Binding the exposed sheet of a cold shock protein

A cold shock protein poses an awkward chemical problem. It is a small barrel with no deep pocket, and its exposed aromatic rings lie among charged and polar side chains. A binder must displace water from this mixed surface and compensate any polar group it buries.

Target sequence: MNTGIVKWFNDEKGFGFITNDSDNKDVFVYFANININGYKTLEQGQKVTYELNKTIKGLEAFNVTITNK

The binder is a nanobody of 124 residues, starting from: DVQLVESGGGLVQPGGSLRLSCAASGFTLSDYSMGWFRQAPGKEREFIGAIVGFESYTYYAVSEKGRFTISRDNSKNTLYLQMNSLRPEDTAVYYCAASSVNFVSDYEEVYDYWGQGTLVTVSS

Predicted complex (target, then binder):
């Protein structure tokens, strides 16, 4: 499974980017794919796990879970 | 020093065609996702389409499907927008934009770098 660090996330627009730990490339994350009950958001610097999927728009993070524990 | 410079705009008659160029400097274009946007007078900037940096996959706004084609020439580090069957409502300033993220998006905030724009006027 992929791991990364949240680069930034825009709460108003509901999207952001995760920098992949393995290749240092940025991956798009949409708020609907964040594994949080309630308001789905991320903060710069959070460590996450995710599934990396190639979509018609490019690389996208799915099932994004915060792992600071 | 990343820079994007659009060119090829001008006056064209309805039904005509025009090819816009976006010359990139300071980065290798194929490493970036690249997009085309336009802004008509009095309107918000709108997405036309984009190309994914690591693959030649292109993604278009539904309304522009079939008339516009995005391509790139990596040897010239240049992005193109081929526009066919032009209509007066296509009159706008056209912008190219670049993102270091391998994801195409219609959200402007995804794109880190923008050109100054090139004016296309479709009028008889």
């Amino acid at each position: 499974m992929n791991t990364g660090i949240v680069k930034w996330f825009n709460d108003e627009k509901g999207f952001g980017f995760i920098t992949n730990d393995s290749d240092n490339k940025d991956v798009f994350v949409y708020f609907a794919n964040i594994n949080i009950n309630g308001y789905k958001t991320l903060e710069q610097g959070q460590k996450v796990t995710y599934e990396l999927n190639k979509t018609i728009k490019g690389l996208e993070a799915f099932n994004v879970t915060i792992t600071n524990k | 020093d990343v820079q994007l410079v659009e060119s090829g705009g001008g006056l064209v008659q309805p039904g005509g065609s025009l090819r816009l160029s976006c010359a990139a400097s300071g980065f290798t274009l194929s490493d970036y996702s690249m997009g085309w946007f336009r802004q008509a007078p009095g309107k918000e900037r709108e997405f036309i389409g984009a190309i994914v940096g690591f693959e030649s996959y292109t993604y278009y706004a539904v309304s522009e499907k079939g008339r516009f084609t995005i391509s790139r020439d990596n040897s010239k580090n240049t992005l193109y927008l081929q526009m066919n069957s032009l209509r007066p409502e296509d009159t706008a300033v056209y912008y190219c934009a670049a993102s270091s993220v391998n994801f195409v998006s219609d959200y402007e905030e995804v794109y880190d770098y923008w050109g100054q724009g090139t004016l296309v006027t479709v009028s008889s």

Numbering is sequential along each chain and follows no antibody scheme. All structures and binding effects here are computed, not measured. Each mutant is made from the parent, the best design so far, and compared with it.

The F103->Y + V104->L + Y107->D + E109->Y mutant is predicted to bind better than the starting design, which has no reliably modelled binding mode. In CDR3, Y103 now lies against target F17, F28, K57, G58 and E60, hydrogen bonding to E60. L104 rests on target K57, and their backbones share a hydrogen bond. D107 meets target K13 and F15, forming a salt bridge with the lysine, while Y109 covers target W8, N10 and K13 and hydrogen bonds to N10. The four replacements share the credit, and this mutant becomes the parent.

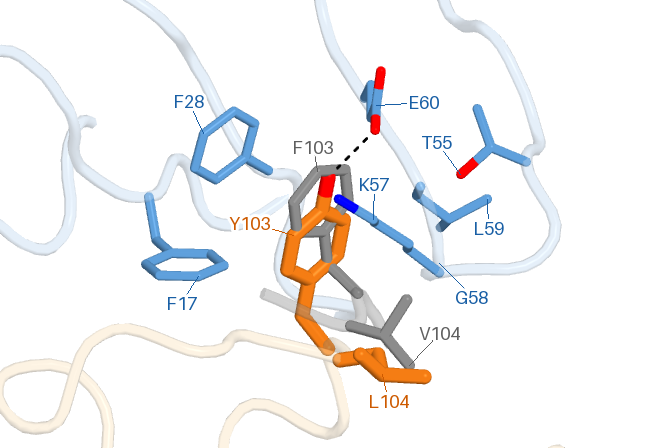
F103->Y + V104->L near target F17, F28, K57 and E60, with old side chains gray, new ones orange and target residues blue. Only one of the repeated predictions is pictured each time, with dashes for its possible hydrogen bonds; only those that persist from model to model count as bonds in the text.

Against the parent, D107->Y + Y109->D loses heavily on predicted affinity. The swap preserves composition, yet the complex can no longer be placed with confidence. Position evidently matters: the acid that paired with target K13 and the ring that covered target W8 seem unable to trade places.

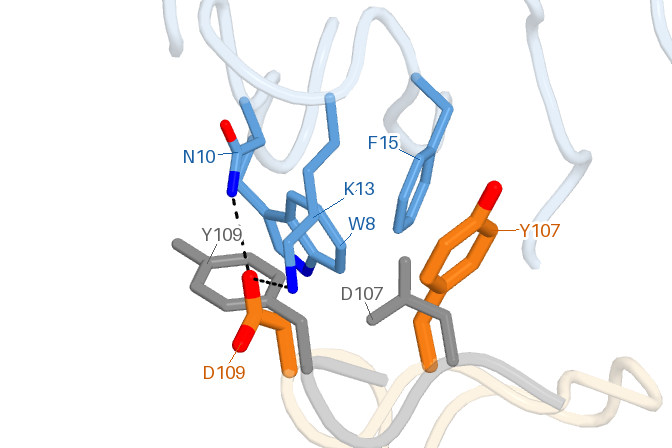
D107->Y + Y109->D beside target W8, N10, K13 and F15.

F54->S + V101->I makes the modelled interaction stronger, and both replacements are kept. I101 retains valine's contacts with target F17 and D26 and, one carbon larger, also reaches W8. Extra buried hydrocarbon is a plausible cause, although binder position 54 in CDR2, which has no lasting contact before or after, may contribute.

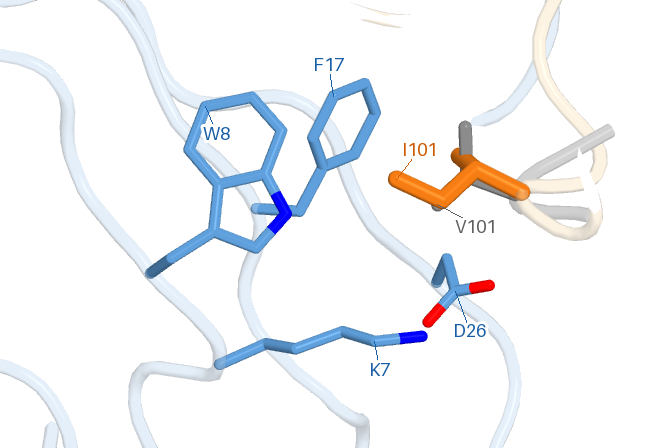
V101->I among target K7, W8, F17 and D26.

Introducing Y103->F is expected to make binding far weaker. Only a hydroxyl is removed, but the hydrogen bond to target E60 is lost and no dependable pose remains. That polar link probably fixes the ring in place against target F17 and F28.

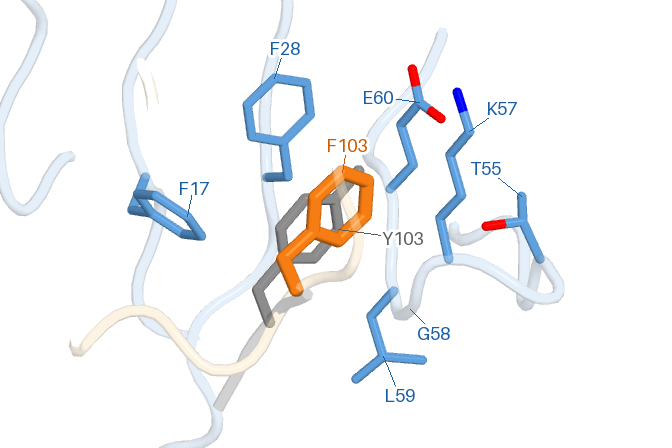
Y103->F with target F17, F28, K57 and E60.

When I101->P + Y103->M is compared with the parent, its computed binding is far worse, and its placement is uncertain. Methionine lacks the ring and hydroxyl that served target F28 and E60. Proline may also distort the loop where isoleucine met target W8.

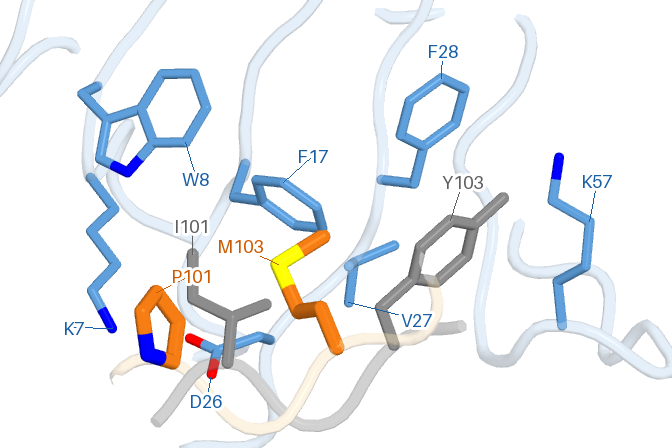
I101->P + Y103->M laid onto the parent's pose, near target W8, F17, D26 and F28.

The D106->E mutant roughly ties with the parent on predicted affinity. Neither acid engages the target steadily, so an extra methylene presumably matters little. D106 stays.

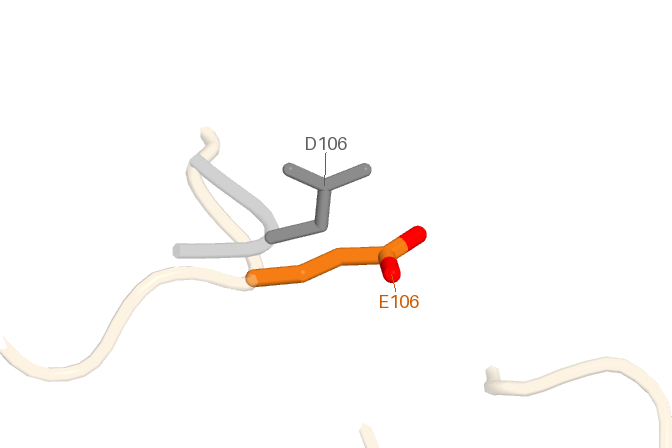
D106->E, with no target residue near enough to draw.

Relative to the parent, Y57->T strengthens the predicted interaction and is carried forward. The CDR2 tyrosine has no persistent contact, and threonine only grazes target I56. So light a touch does not readily explain the gain.

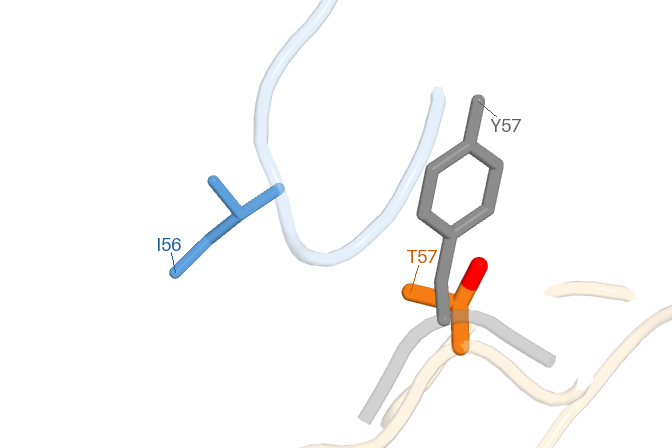
Binder Y57->T beside target I56.

With V110->F, binding is expected to be much weaker. Valine sits against target F15 and F17, whereas phenylalanine keeps only F17, and binder Y59 loses its contact with target K57. The ring may be too bulky, shifting the binder on the sheet.

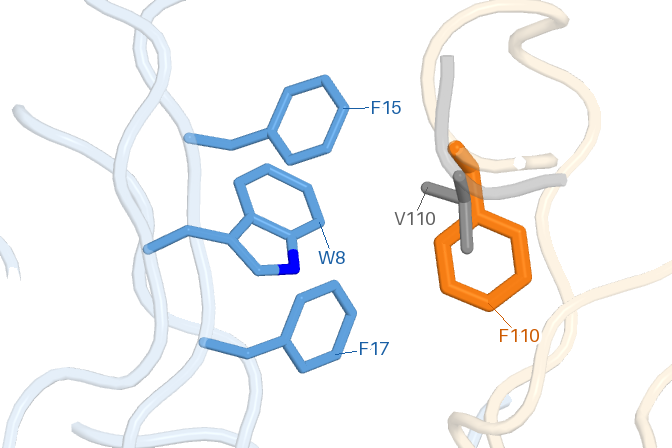
V110->F facing target W8, F15 and F17.

The V110->L mutant is also computed to bind far worse than the parent. Leucine keeps target F15 and F17 and adds W8, while binder T57 settles against target I56. These contacts do not explain the loss. Since both larger residues fare badly, valine's compact, branched shape may be what fits.

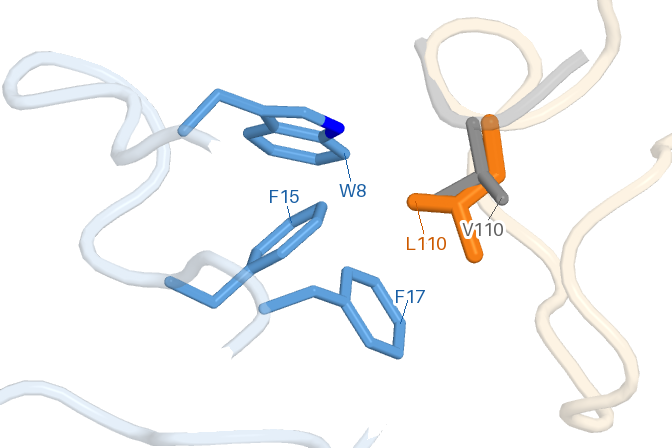
V110->L facing target W8, F15 and F17.

S100->R + Y103->F + D107->R + Y109->S loses by a wide margin on predicted affinity, leaving no credible pose. It includes the damaging hydroxyl deletion, puts a positive charge where an acid paired with target K13, and removes the ring from target W8. S100 only brushes target D26 in the parent, and its share cannot be separated.

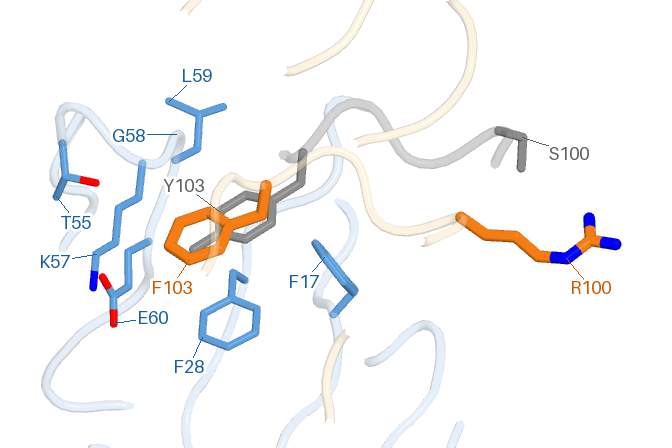
S100->R + Y103->F, shown with target F17, F28, K57 and E60.

Y109->D makes the modelled interaction much weaker. Aspartate gains a salt bridge to target K13 but gives up tyrosine's packing against W8, N10 and K13, and binder Y59 parts from target K57. An exposed ion pair apparently cannot repay the loss of a broad aromatic contact.

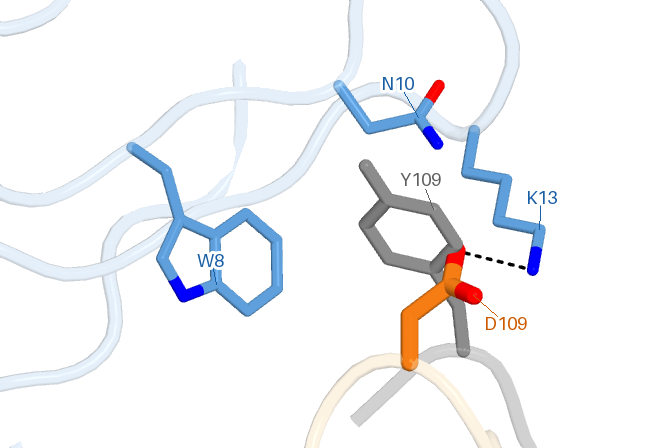
Y109->D beside target W8, N10 and K13.

Adding Y103->P + D107->Y is predicted to weaken binding greatly, and the complex becomes ill defined. Neither the hydrogen bond to target E60 nor the salt bridge to target K13 is available to these side chains, so the loop probably loses two anchors together.

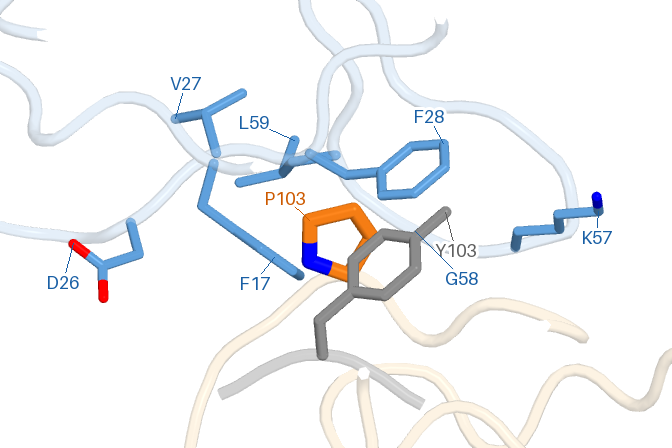
Y103->P near target F17, D26, F28 and K57.

Set beside the parent, S54->D + I101->V + D107->Y + Y109->D has far worse computed binding. V101 loses target W8. Y107 still touches target F15 but leaves K13, and D109 offers only a hydrogen bond to target N10. Binder position 54 still has no steady partner. Uncovering W8 and breaking the salt bridge are likely costs.

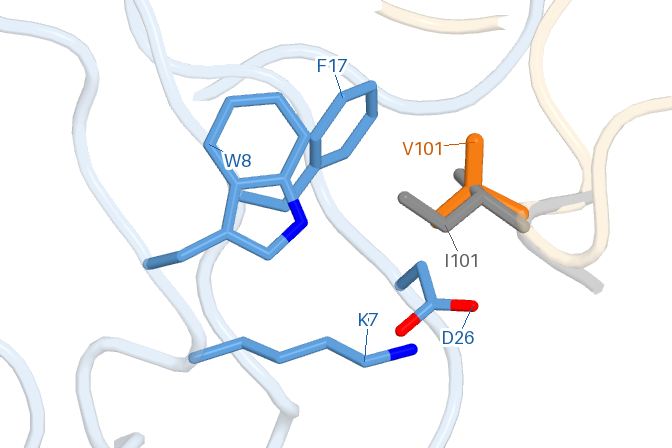
The I101->V part of this mutant, with target K7, W8, F17 and D26.

Alone, I101->V loses to the parent on predicted affinity. Valine holds target F17 and D26 but contacts K7 in place of W8. This isolates a benefit of isoleucine, most likely its reach to the indole ring.

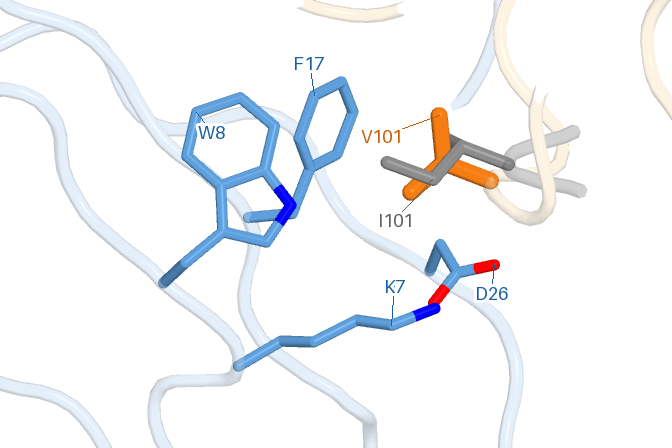
I101->V among target K7, W8, F17 and D26.

S33->T makes the computed interaction stronger and joins the parent. Neither residue at this CDR1 position maintains contact with the target, so the contacts give no explanation. Threonine might influence loop shape, but that is conjecture.

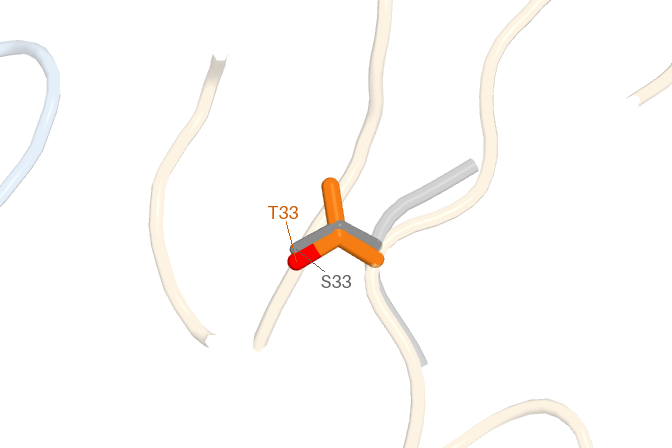
S33->T, with no target residue within drawing range.

Adding L104->Y + V110->T is expected to weaken binding severely, and no trustworthy pose emerges. Threonine is close to valine in shape but would present a hydroxyl to target F15 and F17. Tyrosine might disturb the backbone pairing with target K57. Either or both could be responsible.

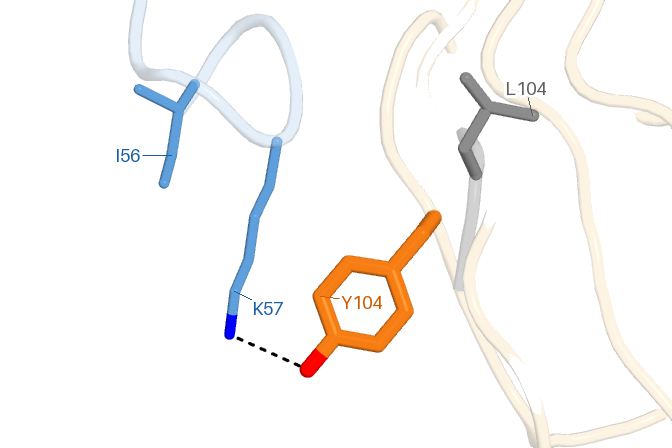
L104->Y beside target I56 and K57.

Compared with the parent, the Y103->I mutant is predicted to bind far worse, with its position on the target unresolved. Hydrophobicity alone seems insufficient: isoleucine supplies neither a flat ring for target F17 and F28 nor a donor for E60.

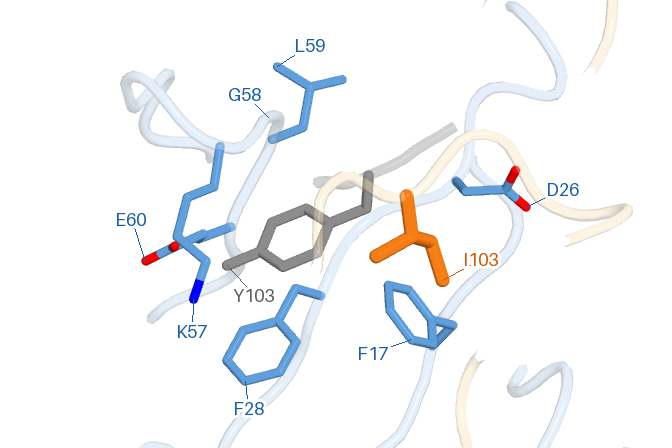
Y103->I laid onto the parent's pose, near target F17, F28, K57 and E60.

T57->Y + L104->G + D107->Y + Y109->E falls far behind on predicted affinity. G104 keeps the backbone hydrogen bond to target K57 but loses the packing. Y107 retains only target F15, while E109 takes over the salt bridge to target K13 and abandons W8 and N10. Binder N102 also loses its backbone hydrogen bond to target D26. Binder position 57 skims target I56 either way. Several losses probably add up.

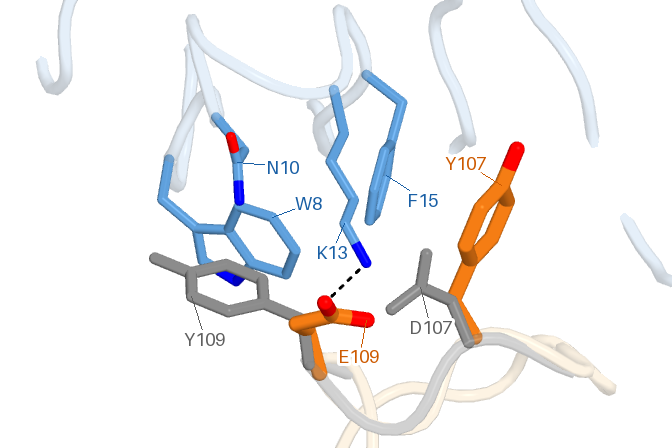
D107->Y + Y109->E beside target W8, N10, K13 and F15.

S100->N + N102->F + Y103->D + D106->S makes the modelled interaction far weaker, without a reliable pose. In the parent, S100 lightly touches target K7 and D26, D106 grazes target K57, and N102 makes its backbone bond to target D26. Trading the Y103 ring for an acid near target E60 is a likely cause, though the other replacements may contribute.

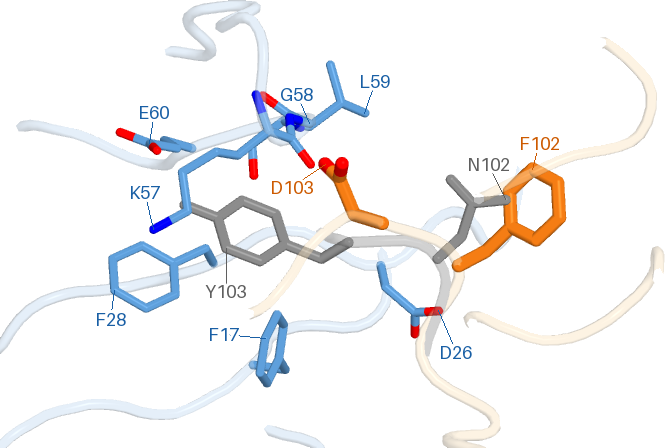
N102->F + Y103->D laid onto the parent's pose, near target F17, D26, F28 and E60.

The best design overall carries S33->T + F54->S + Y57->T + V101->I + F103->Y + V104->L + Y107->D + E109->Y. It is predicted to bind far better than the start, with a confidently modelled interface.

Final sequence: DVQLVESGGGLVQPGGSLRLSCAASGFTLSDYTMGWFRQAPGKEREFIGAIVGSESTTYYAVSEKGRFTISRDNSKNTLYLQMNSLRPEDTAVYYCAASSINYLSDDEYVYDYWGQGTLVTVSS

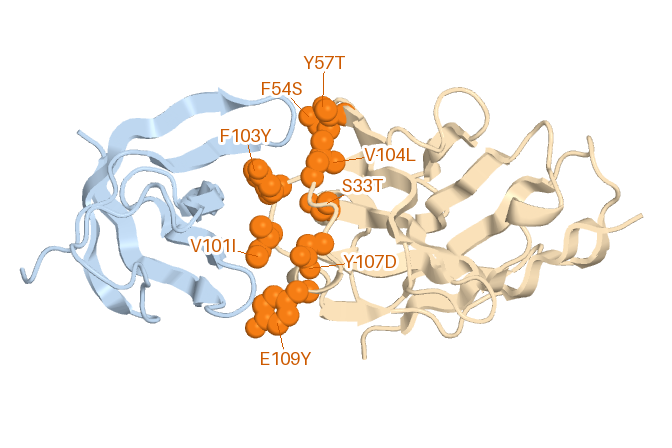
The final complex, with the target pale blue, the binder pale orange and side chains that differ from the start as orange spheres.

The predictions favor a CDR3 that covers the target's aromatic rings and pairs with the polar groups around them. Binder position 103 needs tyrosine, with its ring on target F17 and F28 and its hydroxyl at E60. Position 109 prefers tyrosine and position 101 isoleucine, both reaching target W8, while position 110 prefers compact valine against target F15 and F17.

Around this core, the favored design pairs D107 with target K13, rests L104 and Y59 on target K57, and makes backbone hydrogen bonds from positions 102 and 104 to target D26 and K57, although none of these is tested alone. Threonine is favored at binder positions 33 and 57 for reasons the contacts leave open. The predictions argue against removing the hydroxyl or ring at 103, shortening 101, enlarging 110, or exchanging the ring at 109 for an acid, even one that gains a salt bridge.